The target was a PIN domain-containing protein from unclassified Euryarchaeota: MKVFLDANAVLKRYVAERGSDAMARVFLAADGGRVSLHYSLWTLGECLGVLDRLDRQGRLAPGGLARGRRALLGESARLVRLGVLLIGPLRARLVRRSWTLLLKHRLYQADAVQIATALHARADVLLTSDARVAVAAAAEGLRTLDPETQGSEVAKMLRE

We started from this nanobody: QVQLVESGGGLVQAGDSLRVSCAGSGFTFSVTAMGWFRQAPGKEREFVASISPFGVGLYADSVRGRFTISRDNAESMMYLQMNSLKPEDTAVYYCAAAGVDSRGRPGLGGFDYWGQGTQVTVSS

Computed backbone of the complex, before any changes:
């Protein structure tokens, strides 16, 4: 089972919000070797950018940006070393293929890159809480689940 | 059995500080996302603050700059330090934990386990 995570799904692991319990189950399953996680190298940058924005808005507790960055990067590195996370590189050919998705689905470039990376990895499922990403990915034939609203379906998928 | 026990509520004056605590048992606290929610009379429960297993705290806009959330994984405790309290902060404050067999709830982020709550009353 190849599970692709967009940035909003990854972030729920490190910042407790709606869907965080579903994402904790996903990461636990990967740590046990039951699924393989995939996200784009762009996804890490997106997550760091959101952490920085929350910090600038005063929404993070003191030291939260540093802790969040350390947790995100440290766990990603560990999971890559365990062979249960693959971080897709930003190759020029992939980025160019994302332009077709961008124009077809009226997406921001970042979202198009994440969908293109999921398609390239031949992901079995994409986890996202962004409705535009979910609709576009489904139109490209990807199964999508929203960890905020479909937590029981995520849990069921992890048992498949 | 999951148990969450809140303490530290009380009656205070506007501008005062108060610390509420939550003791968690019956689950692995250190890997569990925790949160504080509150409910004023006649209103729906609302998000106040959350803290991930990694110690990343997040606040609602209404309390940012005034409240501080923290956790002590070794003691299985979560805390909410509430400074500069206002009458509109009057509510029952609930400790919540995200469980392993989460059945997500709209607006609660999948926090399935709740304490009984502790009353915080802020008089002018």
């Amino acid at each position: 089972m190849k599970v692709f995570l967009d940035a909003n799904a990854v972030l729920k692991r490190y910042v407790a919000e709606r869907g965080s319990d579903a994402m904790a189950r996903v990461f636990l399953a990967a740590d046990g070797g039951r699924v393989s996680l995939h996200y784009s190298l762009w996804t890490l940058g997106e997550c760091l950018g959101v952490l920085d924005r929350l910090d600038r808005q005063g929404r993070l507790a003191p030291g939260g940006l540093a802790r969040g960055r350390r947790a995100l990067l440290g766990e990603s590195a560990r999971l890559v070393r365990l062979g249960v996370l693959l971080i897709g590189p930003l190759r020029a050919r992939l980025v160019r293929r994302s332009w077709t998705l961008l124009l077809k689905h009226r997406l921001y470039q970042a979202d198009a890159v994440q969908i293109a990376t999921a398609l390239h990895a031949r992901a079995d499922v994409l986890l996202t809480s962004d409705a535009r990403v979910a609709v576009a990915a489904a139109a490209e034939g990807l199964r999508t689940l929203d960890p905020e609203t479909q937590g029981s379906e995520v849990a069921k998928m992890l048992r498949e | 059995q999951v148990q969450l026990v809140e303490s530290g509520g009380g009656l205070v004056q506007a501008g005062d500080s108060l610390r509420v605590s939550c003791a968690g048992s019956g689950f692995t606290f250190s890997v569990t996302a925790m949160g504080w929610f509150r409910q004023a009379p006649g209103k729906e429960r609302e998000f106040v603050a959350s803290i991930s297993p990694f110690g990343v705290g997040l606040y609602a806009d209404s309390v940012r700059g005034r409240f501080t959330i923290s956790r002590d994984n070794a003691e299985s405790m979560m805390y909410l330090q509430m400074n500069s309290l206002k009458p509109e902060d009057t509510a029952v404050y609930y400790c919540a934990a995200a469980g392993v067999d989460s059945r997500g709830r709209p607006g609660l982020g999948g926090f399935d386990y709740w304490g009984q709550g502790t009353q915080v009353t802020v008089s002018s």

Let's look at the site, numbering each chain sequentially rather than by an antibody scheme. The nanobody's CDR2 lay across target residues R13 to A16 and reached along the target's R59 to A61 loop and the helix bearing R67. Beside it, framework residue D61 formed a salt bridge with target R59, while CDR3 faced target D21 and R25. The structures were all modelled, so take every effect on binding as a prediction, not a measurement. Each trial was built on, and compared with, the best design so far, which we'll call the incumbent.

## Trial 1: A33S and V56S

We began with A33S in CDR1 and V56S in CDR2, and the design ranked far worse. A33 had only grazed target A16, while V56 had rested against target R67. Serine offers less nonpolar surface than valine, which may have mattered, but the variant could not be placed reliably, and we cannot single out either substitution.

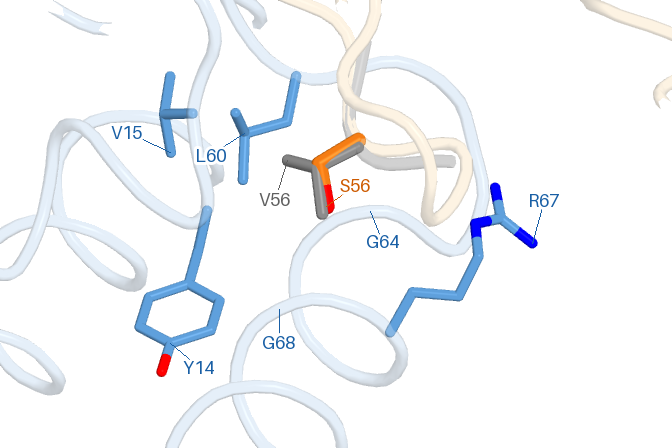
V56S near target R67, laid onto the earlier pose, with the old side chain gray, the new one orange and target residues blue. Each close-up shows one of several predicted models, with close polar atoms joined by dashes; only those that persist from model to model count as bonds in the text.

## Trial 2: S52G

S52G, in CDR2, was predicted to bind worse. The serine had hydrogen-bonded to the backbone of target Y14, whereas glycine merely brushed target A16. Removing the hydroxyl probably cost the loop an anchor.

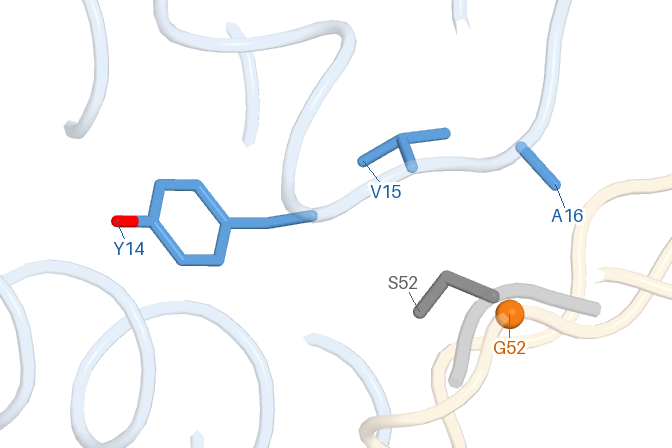
S52G beside target Y14, V15 and A16.

## Trial 3: S52E and G57I

With S52E and G57I in CDR2, the nanobody was much less likely to bind, by the model. S52 and G57 had bonded to the target's backbone at Y14 and A61, respectively, and now no dependable pose emerged. Such close approaches may leave little room for one or both new side chains.

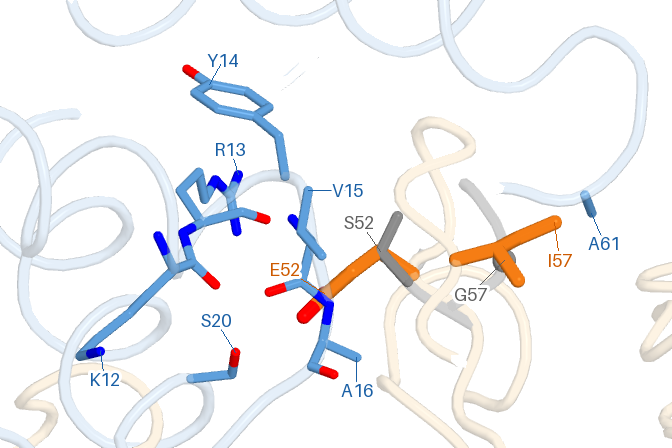
S52E and G57I superimposed on the earlier pose, near target Y14 and A61.

## Trial 4: S50L and G109A

Next came S50L in CDR2 with G109A in CDR3, a pair that ranked far worse. S50 had hydrogen-bonded to the backbone of target A16, and G109 had skimmed target E17, R18, G19 and D21. Leucine lacks serine's hydroxyl and alanine restricts a loop more than glycine, but without a credible pose these remain guesses at the cause.

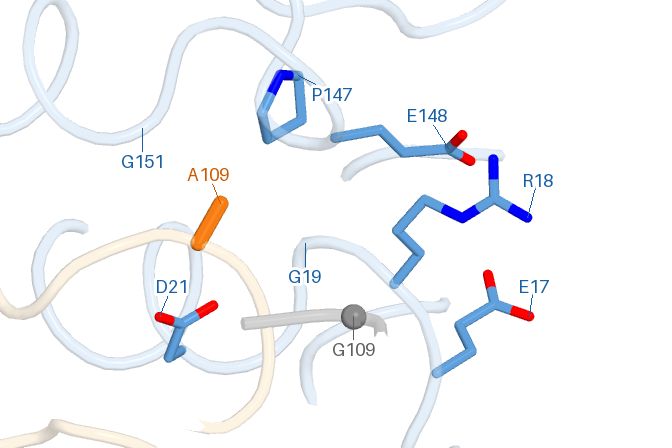
G109A laid onto the earlier pose, beside target E17, R18, G19 and D21.

## Trial 5: Y59F and D112A

Y59F in CDR2 and D112A in CDR3 were together expected to enhance affinity, and both entered the incumbent. F59 kept the tyrosine's backbone hydrogen bonds to target R59 and its packing against target L60 and A61. D112 had held a negative charge near target D21, while alanine made no lasting contact. Relief of that repulsion is a plausible explanation, although neither substitution was tested alone.

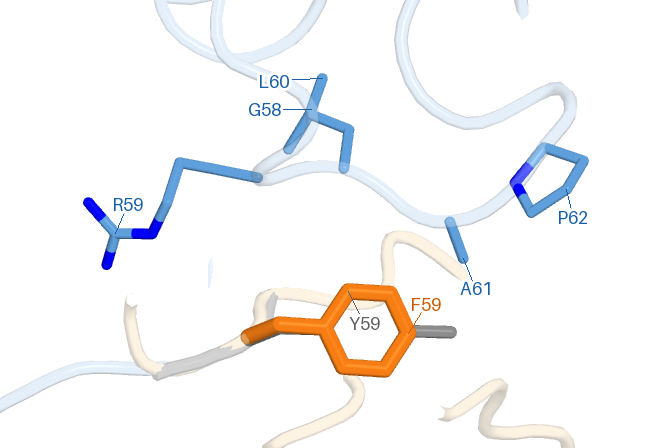
Y59F against target R59, L60 and A61.

## Trial 6: V56L

V56L, in CDR2, ranked worse than the new incumbent. Valine had leaned on target R67, but leucine met target V15 and G64 instead, and the backbone hydrogen bond to R67 moved from binder G55 to F54. The longer side chain apparently changed how the loop sat.

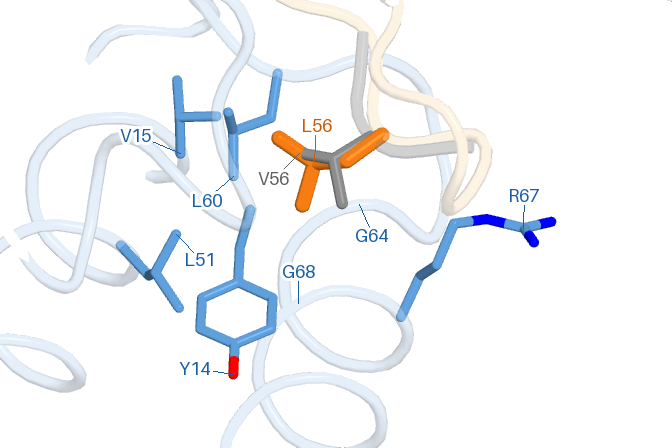
V56L among target V15, G64 and R67.

## Trial 7: D101S

In CDR3, D101S left predicted binding about the same, so it was not kept. The aspartate had no consistent partner, and the serine variant gained a backbone hydrogen bond to target R25. Notice that an extra bond need not improve a design.

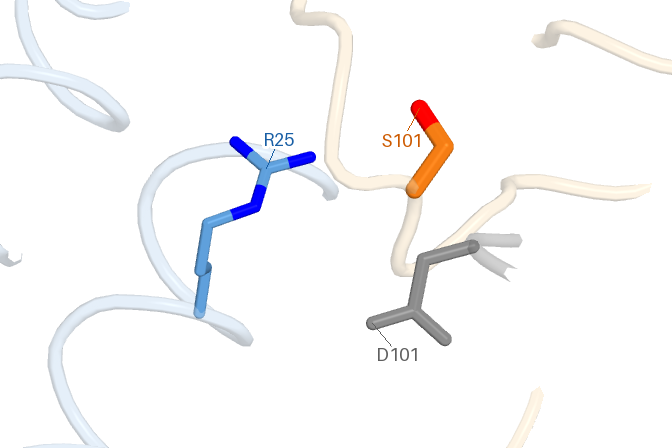
D101S next to target R25.

## Trial 8: A98L

A98L, also in CDR3, was predicted to bind better and joined Y59F and D112A in the incumbent. Alanine had by then scarcely reached target D21, whereas leucine packed against both S20 and D21. Binder L108 also gained packing against target D21 and A22. The larger side chain seems to have filled a gap and helped settle the rest of the loop.

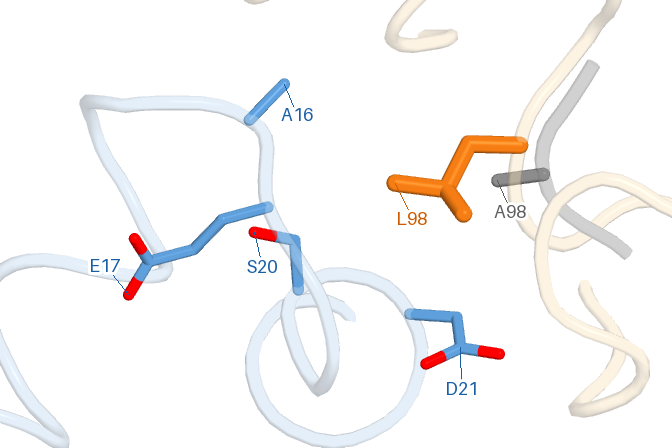
A98L facing target S20 and D21.

## Trial 9: L108K

The CDR3 substitution L108K was expected to reduce affinity. Leucine had nestled among target D21, A22, R25 and G151, while lysine found no stable contact. Even charged residues offer carbon atoms to pack against, and this patch appears to have suited a nonpolar partner better than a positive charge near R25.

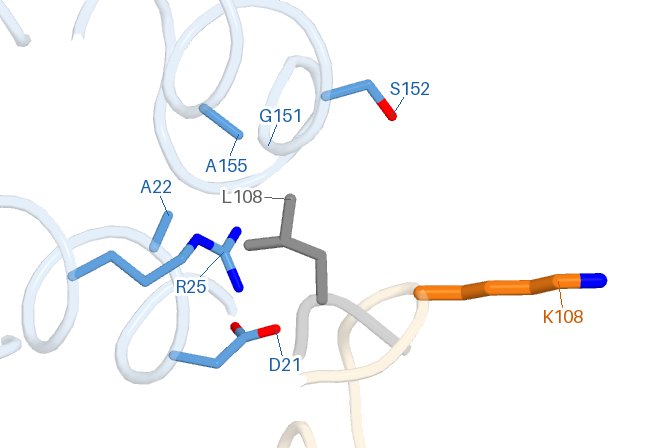
L108K with target D21, A22, R25 and G151.

## Trial 10: S52P and V56N

Combining S52P and V56N in CDR2 made binding far less likely, by the model. Proline has no hydroxyl to offer the backbone of target Y14, and asparagine put a polar amide where valine had met target R67. Either could have been responsible, and the pose was too uncertain to show new contacts.

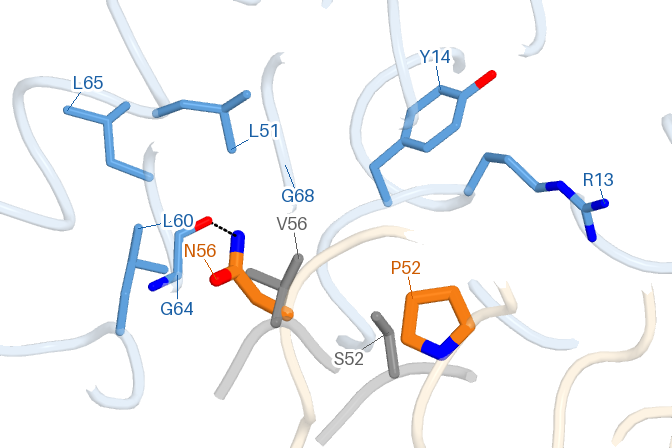
V56N and S52P near target R13, Y14, L60 and G64.

## Trial 11: G57R and L98I

G57R in CDR2 with L98I in CDR3 ranked far worse. Arginine preserved the backbone bond to target A61 and added packing there, but isoleucine only grazed target E17, S20 and D21. Elsewhere, binder G55 lost its bond to target R67, binder D61 its salt bridge to target R59, and binder L108 its contact with target D21. The interface seems to have loosened broadly, through either substitution or both.

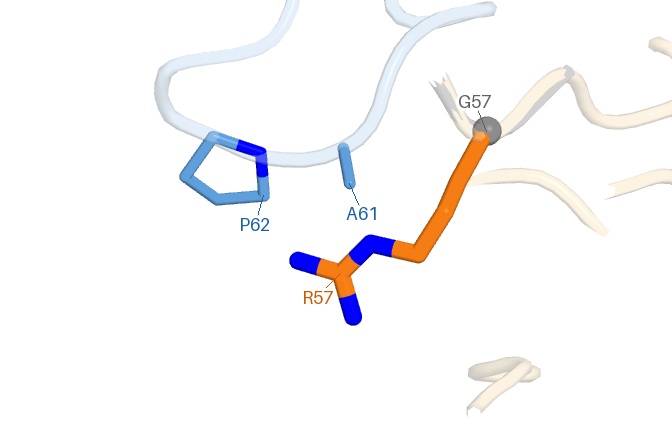
G57R alongside target A61 and P62.

## Trial 12: S50T

S50T, in CDR2, ranked about level with the incumbent, which kept its serine. Threonine made the same hydrogen bond to the backbone of target A16 and the same packing. An added methyl group was apparently tolerable with the hydroxyl still present.

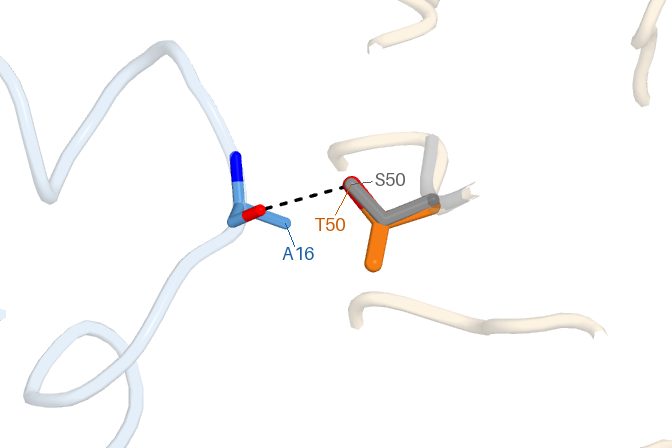
S50T beside target A16.

## Trial 13: G55D

Expected affinity hardly moved with G55D in CDR2, and glycine stayed. Aspartate retained the backbone hydrogen bond to target R67 and added both packing and a salt bridge with it. Why no gain? The contacts don't tell us, though the cost of shedding water can offset the attraction between charges.

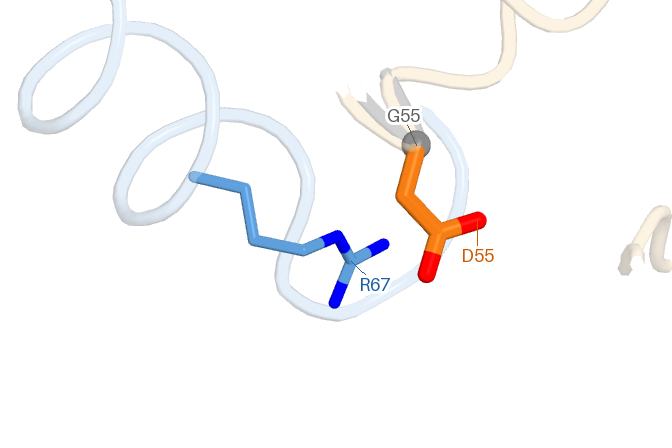
G55D next to target R67.

## Trial 14: L58H and G99E

The variant with L58H in CDR2 and G99E in CDR3 was predicted to bind far worse. Histidine kept leucine's contacts with target V15, L54 and R59, but brought polarity to a largely nonpolar patch. Glutamate put a negative charge near target D21, which glycine had only brushed. Binder D61 lost its salt bridge and L108 left target D21, although binder F59 and R64 gained packing against target R59, and D101 paired with target R25. Either chemical mismatch could have contributed.

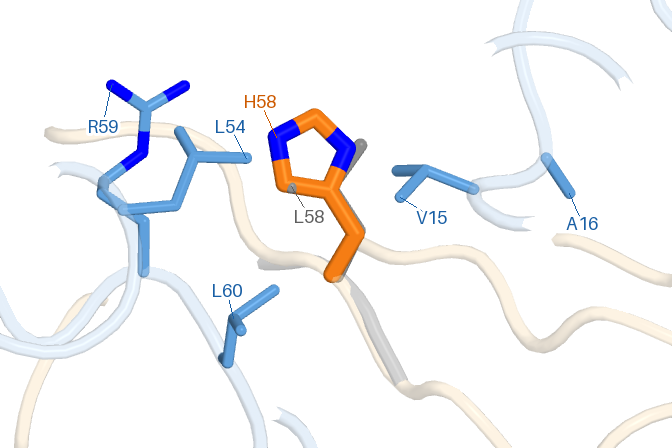
L58H among target V15, L54 and R59.

## Trial 15: F54Y and G110R

F54Y in CDR2 and G110R in CDR3 were expected to reduce affinity sharply. Tyrosine kept the ring's packing against target R13, Y14 and A71, and added hydrogen bonds to target R13 and E75. Arginine, however, lost glycine's backbone bond to target D21, and binder L108 came away from target D21, A22 and G151. That suggests a disturbed CDR3, but leaves the effect of tyrosine alone unknown.

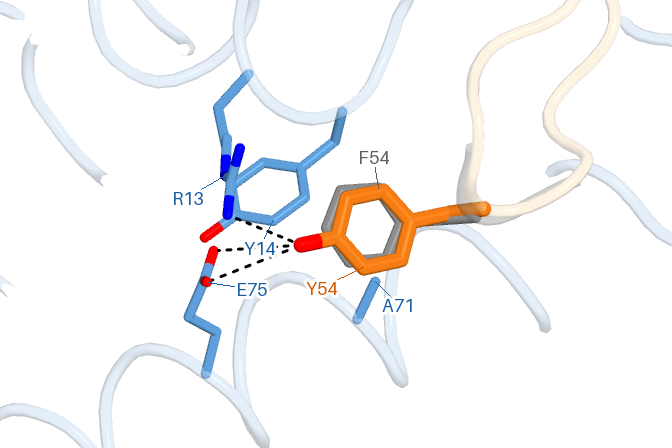
F54Y with target R13, Y14, A71 and E75.

## Trial 16: S52L and L108Y

S52L in CDR2, paired with L108Y in CDR3, ranked far worse. It removed the hydroxyl that had bonded to target Y14 and put a bulkier ring where leucine had met target D21, A22, R25 and G151. No trustworthy pose was found, so we cannot say which mattered more.

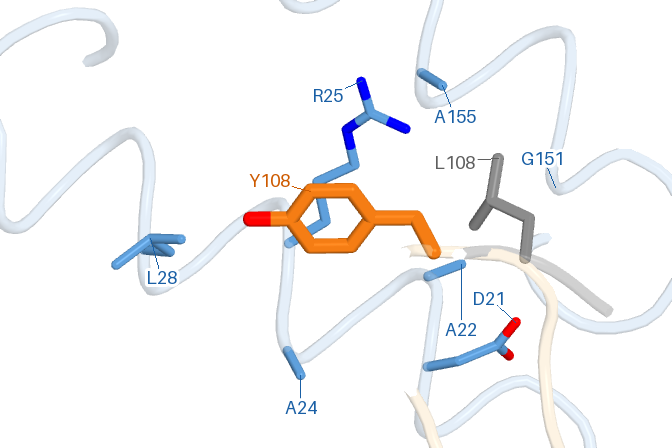
L108Y near target D21, A22, R25 and G151.

The best design overall carried Y59F, A98L and D112A, ranked far better than the start, and had a confidently predicted interface. Here is its sequence: QVQLVESGGGLVQAGDSLRVSCAGSGFTFSVTAMGWFRQAPGKEREFVASISPFGVGLFADSVRGRFTISRDNAESMMYLQMNSLKPEDTAVYYCAALGVDSRGRPGLGGFAYWGQGTQVTVSS

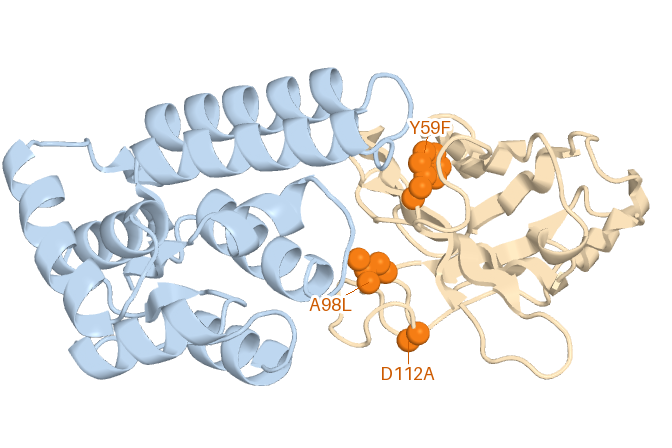
The whole final complex, with the target pale blue, the binder pale orange and side chains that differ from the start as orange spheres.

So what does this target want from a binder? In CDR2, the predictions favor small hydroxyl side chains that reach the target's backbone: serine or threonine at 50, and serine at 52. Around them, binder F54, V56, L58 and F59 supplied nonpolar packing, with valine preferred over leucine at 56. The binder's backbone at 55, 57 and 59 bonded to target R67, A61 and R59, and framework D61 and R64 held the target's Q57 to R59 stretch.

In CDR3, the predictions favor leucines at 98 and 108 against the surface around target D21, where binder G110 also made a backbone bond. They argue against replacing S52 or putting lysine at 108. More tentatively, since the evidence came from paired substitutions, they discourage negative charge near target D21 and large side chains in place of binder G57 or G110. Added hydrogen bonds and salt bridges were no guarantee of improvement, so the modelled preference is to keep the CDR2 anchors and give CDR3 a close, nonpolar fit.